Q: The target is the DNA mismatch repair protein MutS from Acidobacteriota, possibly a single domain of it: MTENNENAEVNEFEPIEIEITDTIDLHAFAPQDVKALVKIYLEEAYKKGFKMVRIIHGKGIGVQREIVKKILRETTFVKSFRTADELTGGGSGATIVYFDSDS

The starting binder is a nanobody: QVQLAESGGGLVQAGGSLRLSCAASGRISSFFLLGWFRQAPGKERDFVAGILGINGDTYYADSVKGRFTITRDNYKNTLYLQMDSLKPEDTAVYYCKGIKLSSDSSDGYSVWGQGTLVTVSS

Predicted starting complex, target first:
């Protein structure tokens, strides 16, 4: 039994740490934050085993979207990506990313 | 909301070393990413190094890999950046920054301190 036992028994003292999910919302962050967050999020989501993730970057004039797409093109474990569906996924404000499978 | 304060900047000759500290007013393990950004004169603020809150993994900009080391002390709520083999192009104001992602119950946000100046003379 390790020293981490005490963290499991009391969860109302502080907000718990954020777990990686299959969606990240970046629309409110500055471009330099977006660059770092996307690179790191993709690594962590891939390690966690997600096959598909959604990156929300906003619709605006497209600065964040183009930063995200550039990074996706440079990321070796990304199989493909596309704009999200307008009705169900956020449209041009979000990008859907599919990860490679090593089968 | 956690407040961040940087220290340890100064003037150093090229090839030298500095250690930056970032003291937090609260629990640093709650950030998705806690790290360092820097802004050189006339340039945009760029990522330097970061630690993930959930697993402690570290990430570095290519320009600093092998020279800088990021560490943290969750009990002291302090983040460190050891900078070795410093070059004049490392001259910048260094900012400690914490990033919380959106959750079902709250919007994401970022916080940073006032910065600490690092000057590397040739």
């Amino acid at each position: 039994m390790t020293e981490n036992n005490e963290n499991a028994e009391v969860n109302e003292f502080e907000p718990i740490e954020i777990e990686i999910t299959d969606t990240i919302d970046l629309h409110a962050f500055a471009p330099q934050d977006v660059k770092a967050l996307v690179k790191i999020y993709l690594e962590e989501a891939y390690k966690k085993g997600f096959k598909m993730v959604r990156i929300i970057h906003g619709k605006g004039i497209g600065v964040q979207r183009e930063i995200v797409k550039k990074i996706l093109r440079e990321t070796t474990f990304v199989k493909s990506f596309r704009t999200a569906d307008e009705l169900t996924g956020g449209g041009s404000g979000a990008t859907i990313v599919y990860f490679d499978s090593d089968s | 909301q956690v407040q961040l304060a940087e220290s340890g900047g100064g003037l150093v000759q090229a090839g030298g070393s500095l250690r930056l500290s970032c003291a937090a007013s609260g629990r640093i393990s709650s950030f998705f990413l806690l790290g360092w950004f820097r802004q050189a004169p006339g340039k945009e603020r760029d990522f330097v190094a970061g630690i993930l809150g959930i697993n402690g993994d570290t990430y570095y900009a290519d320009s600093v890999k092998g020279r800088f080391t990021i560490t943290r002390d969750n009990y002291k709520n302090t983040l460190y950046l050891q900078m070795d083999s410093l070059k004049p192009e490392d001259t910048a104001v260094y900012y400690c920054k914490g990033i919380k992602l959106s959750s079902d119950s709250s919007d994401g946000y970022s916080v940073w301190g006032q910065g600490t100046l690092v000057t590397v003379s040739s």

A: None of these binders has been made or tested, so all structures and binding effects are predictions.

Q: Numbering each chain sequentially, the binder's K97 in CDR3 forms a salt bridge with the target's D33. What does K97→R do?

A: It is expected to hurt. Arginine keeps the salt bridge but fits less closely against D33, the binder shifts, and its I99 loses D33. The bulkier charged group probably suits this spot less well.

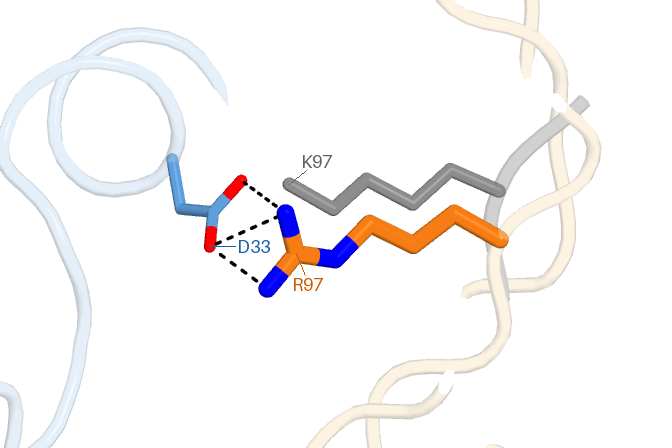
K97→R beside the target's D33, with the old side chain gray, the new one orange and target residues blue. These views use one predicted model apiece and draw its polar contacts as dashes; the description keeps to bonds found in a majority of the models.

Q: Nearby, I99 lies against the target's F29, D33 and L37. What about I99→V?

A: That mutant ranks lower. Valine keeps F29 and L37 but loses D33. Although the binder's L33 picks up L37, the shorter side chain at 99 likely fills its space less completely.

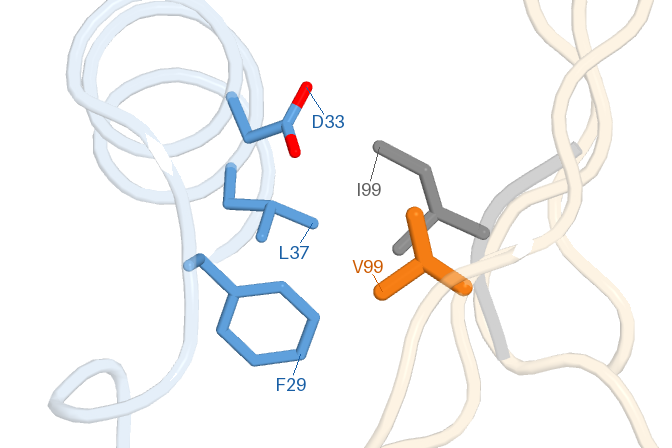
I99→V with the target's F29, D33 and L37.

Q: L33 in the binder's CDR1 contacts the target's I40. How does L33→F fare?

A: It is computed to be strongly unfavorable. No reliable binding arrangement emerges, so crowding by the ring is only a guess.

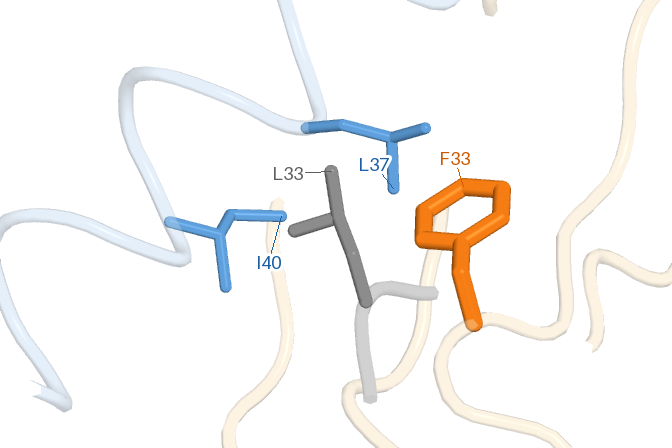
L33→F with the target's L37 and I40.

Q: Also in CDR1, R27 rests on the target's E14 and S30 grazes its I18. What happens with R27→K + S30→T?

A: The pair ranks lower. Lysine bridges to the target's E17 instead, and threonine brushes E17 and I18. The binder moves, losing the salt bridge from its D57 to K47 and the hydrogen bond from its Y59 to E44. Those losses may outweigh the new bridge, but neither mutation can be singled out.

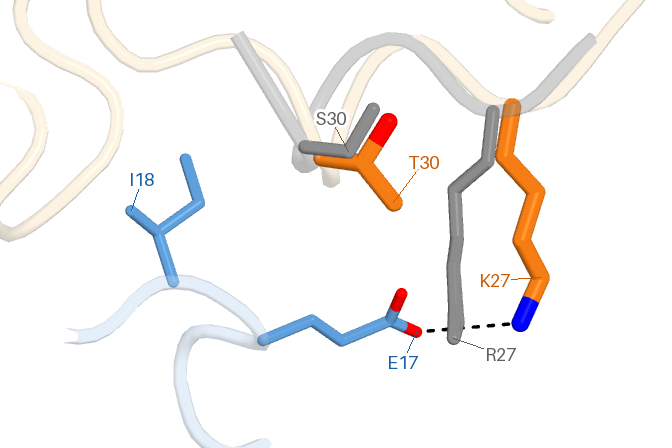
R27→K + S30→T with the target's E17 and I18, the old binder overlaid on the new pose.

Q: F32 in CDR1 touches the target's I20 and L37, while L101 in CDR3 touches its I24. And F32→I + L101→Y?

A: This is expected to hurt badly, and it yields no dependable complex. Reshaping both hydrophobic side chains may spoil the fit, though either could be responsible.

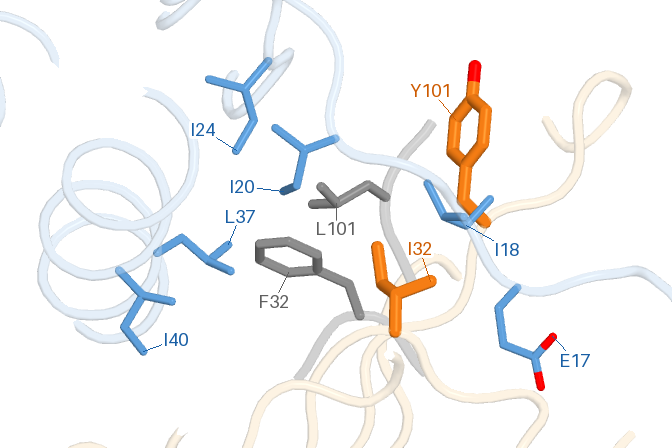
F32→I + L101→Y overlaid on the earlier pose, near the target's I20, I24 and L37.

Q: Back at the binder's L33, against the target's I40, what does L33→V do?

A: It ranks far lower, with no trustworthy placement on the target. Since larger and smaller side chains both fare poorly, leucine's particular shape seems to matter, for the interface or for the loop itself.

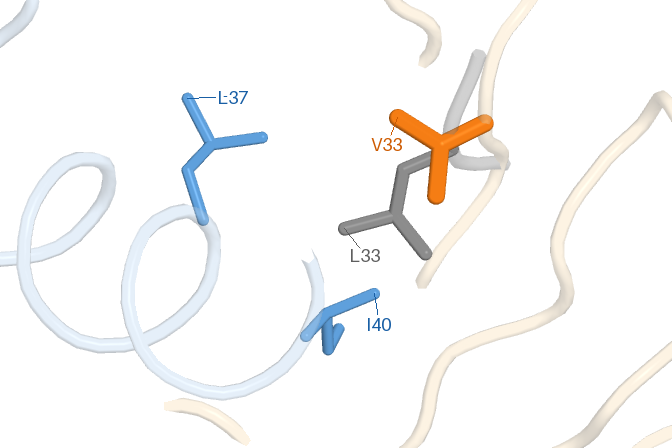
L33→V overlaid on the earlier pose, with the target's L37 and I40.

Q: The binder's S30 only skims the target's I18. What about S30→Y?

A: The ranking is essentially unchanged, and the starting design stays. Tyrosine finds no lasting contact, and the binder's I54 loses the target's I20. Position 30 probably lies at the rim, where a ring adds little.

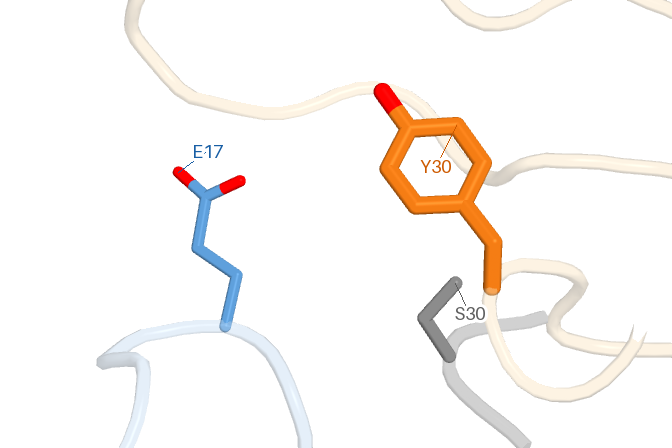
S30→Y near the target's E17.

Q: I54 in CDR2 lies against the target's I18 and I20, and D104 in CDR3 has no consistent contact. How does I54→S + D104→Y fare?

A: It is computed to be favorable and becomes the best design so far. The binder repositions, with serine just brushing I18 and tyrosine making no stable contact. The contacts don't explain the gain. Less bulk at 54 might ease the fit, or removing a negative charge might suit this acidic target, but the mutations are never separated.

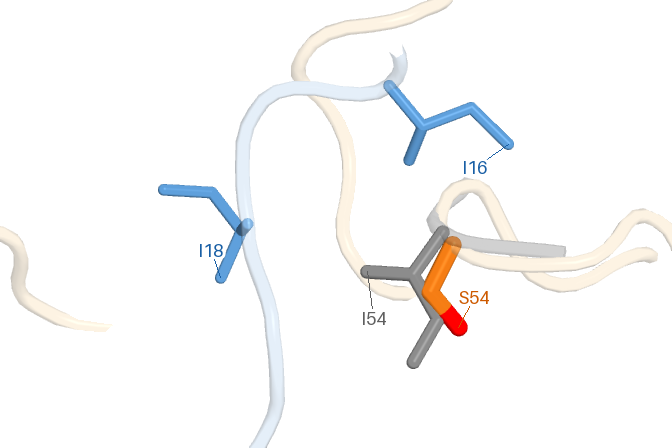
I54→S with the target's I16 and I18, the old binder overlaid on the new pose.

Q: Building on that design, L52 in CDR2 touches the target's I40 and E44, and N55 hydrogen-bonds to E44. What about L52→F + N55→E?

A: Together they are expected to hurt severely, leaving no credible bound arrangement. The ring may be too large, or glutamate may repel E44, or both.

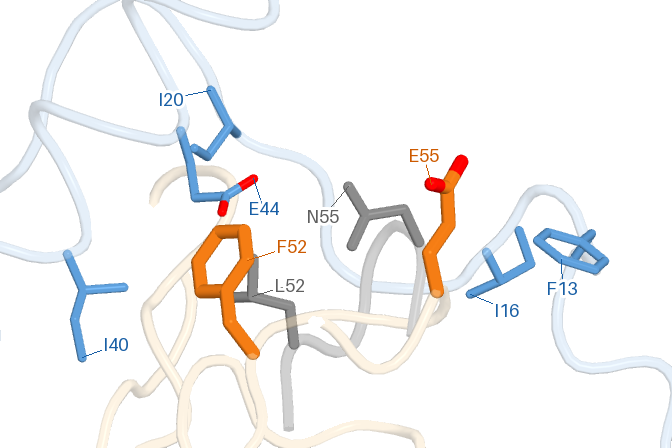
L52→F + N55→E near the target's I20, I40 and E44.

Q: The binder's K97 still pairs with the target's D33. What does K97→R do in this background?

A: Here it ranks far lower. As before, the salt bridge survives while the close fit against D33 goes and the binder moves. Positive charge alone is apparently not enough.

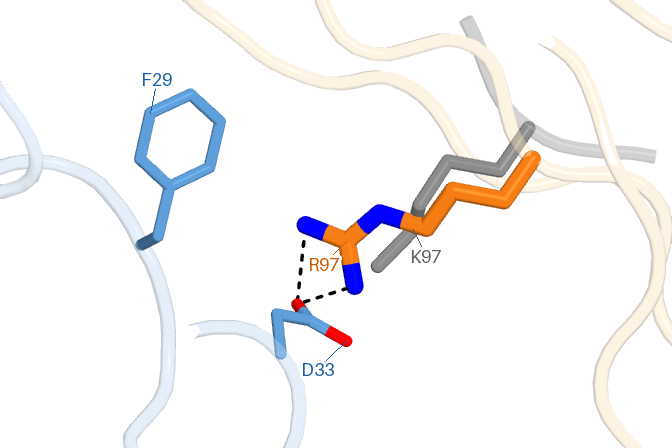
K97→R with the target's F29 and D33.

Q: In CDR2, S54 lightly touches the target's I18, and N55 bonds to its E44. How about S54→E + N55→D?

A: That is computed to be highly unfavorable, and the binder cannot be placed with any certainty. Adding acids near E44 plausibly causes repulsion, and aspartate cannot donate a hydrogen bond as asparagine does. Their separate effects are unknown.

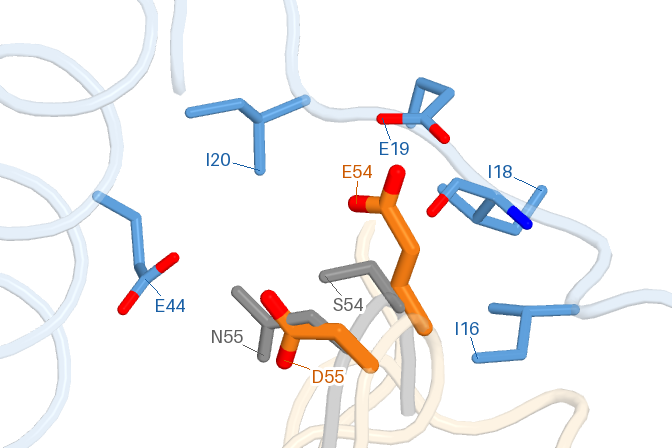
S54→E + N55→D overlaid on the earlier pose, near the target's I18, E19 and E44.

Q: D57 in CDR2 forms a salt bridge with the target's K47 but sits near its similarly charged E44. What does D57→E do?

A: It makes little difference to the ranking and is not kept. The binder adjusts, and glutamate holds K47 while clearing E44. Either acid seems able to serve here.

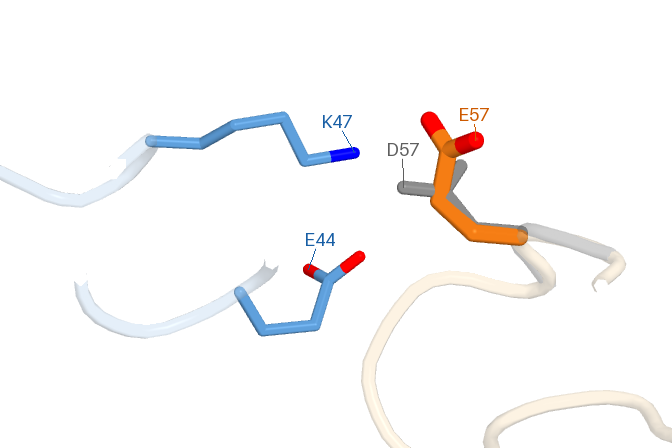
D57→E with the target's E44 and K47, the old binder overlaid on the new pose.

Q: Returning to the binder's L52, against the target's I40 and E44, what about L52→V?

A: This mutant ranks higher and is now the best design so far. Valine keeps E44 and gives up I40, but the binder resettles so that its F32 also reaches I40, Y41 and E44. The smaller side chain probably makes room for that ring to meet the target's helix.

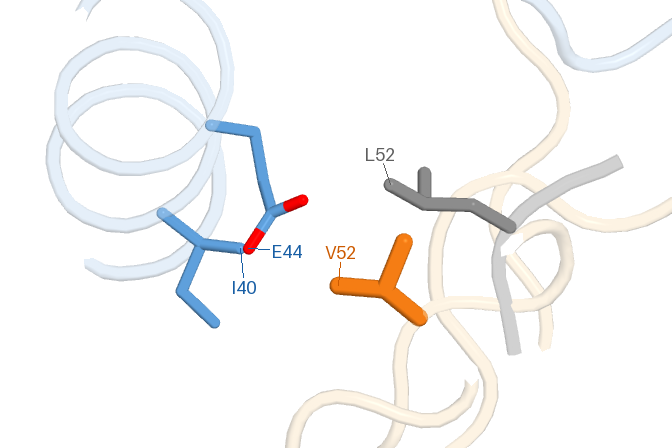
L52→V with the target's I40 and E44.

Q: With V52 in place, the binder's F32 touches the target's I20, L37, I40, Y41 and E44. What happens with F32→V?

A: It is expected to hurt greatly, and no convincing complex forms. Valine likely cannot span the surface that the ring covers. That also fits the earlier paired mutant with isoleucine here.

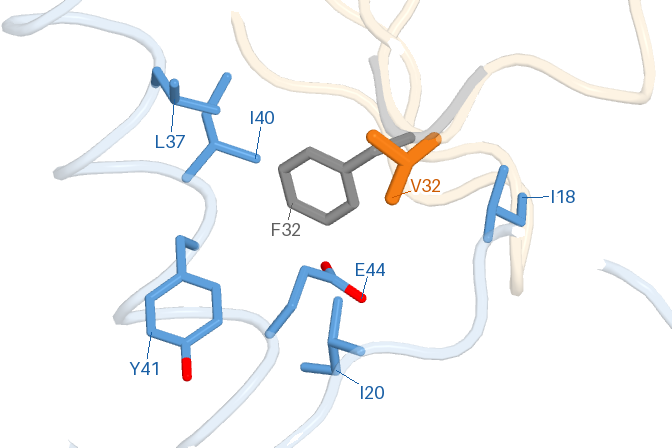
F32→V overlaid on the earlier pose, with the target's I20, L37, I40, Y41 and E44.

Q: The binder's S30 grazes the target's I18, while its D57 lies against E44 and pairs with K47. And S30→V + D57→K?

A: The combination ranks much lower. Valine still only grazes I18, but lysine replaces the salt bridge with a like charge beside K47, and the binder's framework F37 loses the target's A36. Charge reversal is the likelier cause, though it is not tried alone.

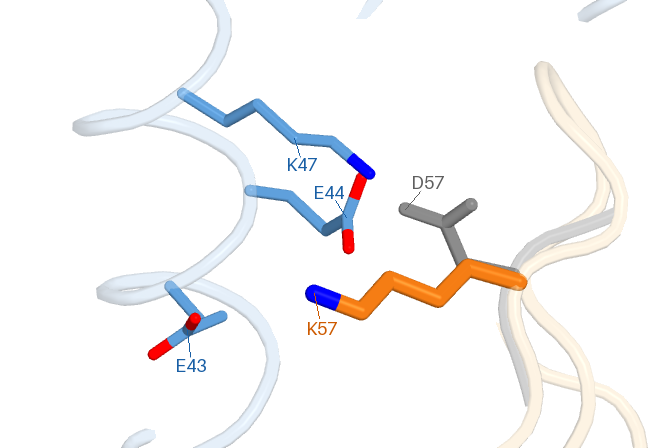
D57→K with the target's E43, E44 and K47, the old binder overlaid on the new pose.

Q: Y109 in CDR3 makes only glancing contact with the target's F29. What does Y109→L do?

A: It is computed to be unfavorable. Leucine has no persistent contact, and the binder's F37 and L101 lose the target's A36 and L37, respectively. Tyrosine may help hold CDR3 in shape.

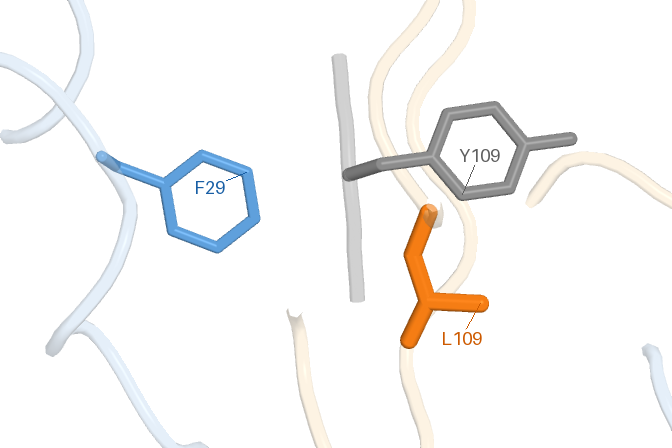
Y109→L with the target's F29.

Q: The binder's Y59 lies along the target's I40, E43 and E44 and hydrogen-bonds to E44, while its K97 bridges to D33. How does Y59→L + K97→S fare?

A: It is expected to hurt substantially. Leucine retains only I40, and serine makes no stable contact. The binder shifts, bringing its R45 into a salt bridge with D33 and its W112 against that residue, but loosening contacts made by its F37, D57 and L101. The replacements apparently cannot offset the lost polar anchors, whose individual shares are unclear.

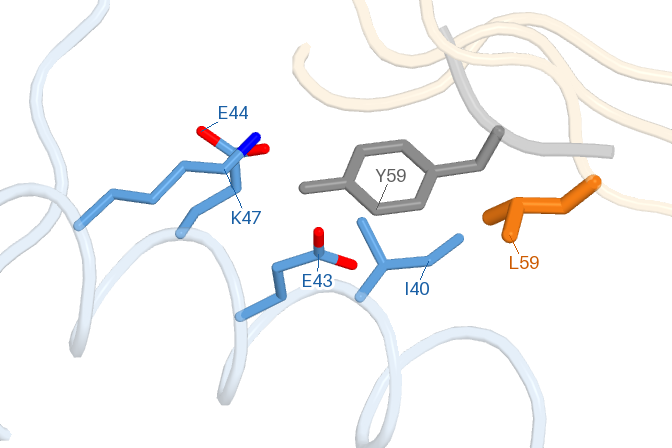
Y59→L with the target's I40, E43, E44 and K47.

Q: S29 in CDR1 and G53 in CDR2 each skim the target's I18. What about S29→Y + G53→P?

A: The ranking stays about level, so neither is adopted. Tyrosine still only skims I18, and proline has no regular contact. Both positions are probably peripheral.

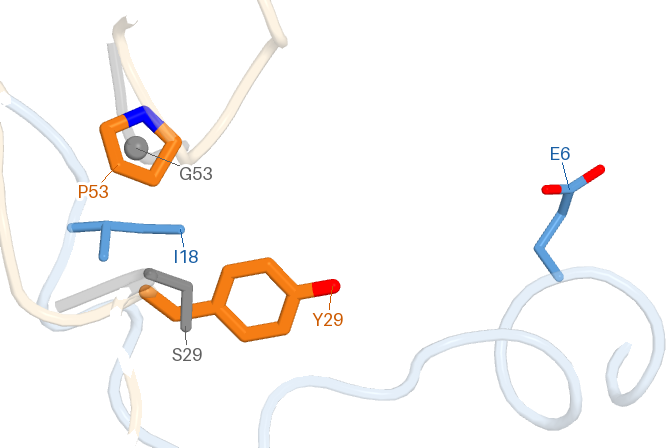
S29→Y + G53→P with the target's E6 and I18.

Q: Which design is best overall?

A: The one carrying L52→V + I54→S + D104→Y. It ranks far higher than the start, with a confidently predicted interface, and its sequence is: QVQLAESGGGLVQAGGSLRLSCAASGRISSFFLLGWFRQAPGKERDFVAGIVGSNGDTYYADSVKGRFTITRDNYKNTLYLQMDSLKPEDTAVYYCKGIKLSSYSSDGYSVWGQGTLVTVSS

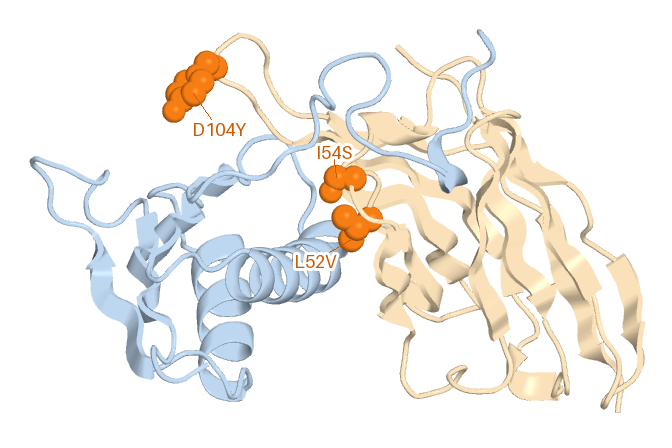
The final complex, with the target pale blue, the binder pale orange and side chains that differ from the start as orange spheres.

Q: What does this target want from a binder?

A: The predictions favor a close hydrophobic fit along the target's helix through A36, L37, I40 and Y41. On the binder, that means a broad phenylalanine at 32, leucine at 33 and a compact valine at 52, supported by framework F37 and F47. In CDR3, I99 covers the target's F29 and L37, L101 covers its I24 and L37, and tyrosine is preferred to leucine at 109.

Around that core, they favor matched polar partners: lysine at 97 for the target's D33, the hydrogen-bond donors N55 and Y59 for its E44, and an acid at 57 for its K47. S54 and Y104 are supported only as a pair, while positions 29, 30 and 53 show little to gain.

The predictions argue against shrinking the binder's F32 or I99, resizing its L33, or putting arginine at 97. Added acids at 54 and 55 and a positive charge at 57 also look best avoided, though that evidence comes from paired mutations.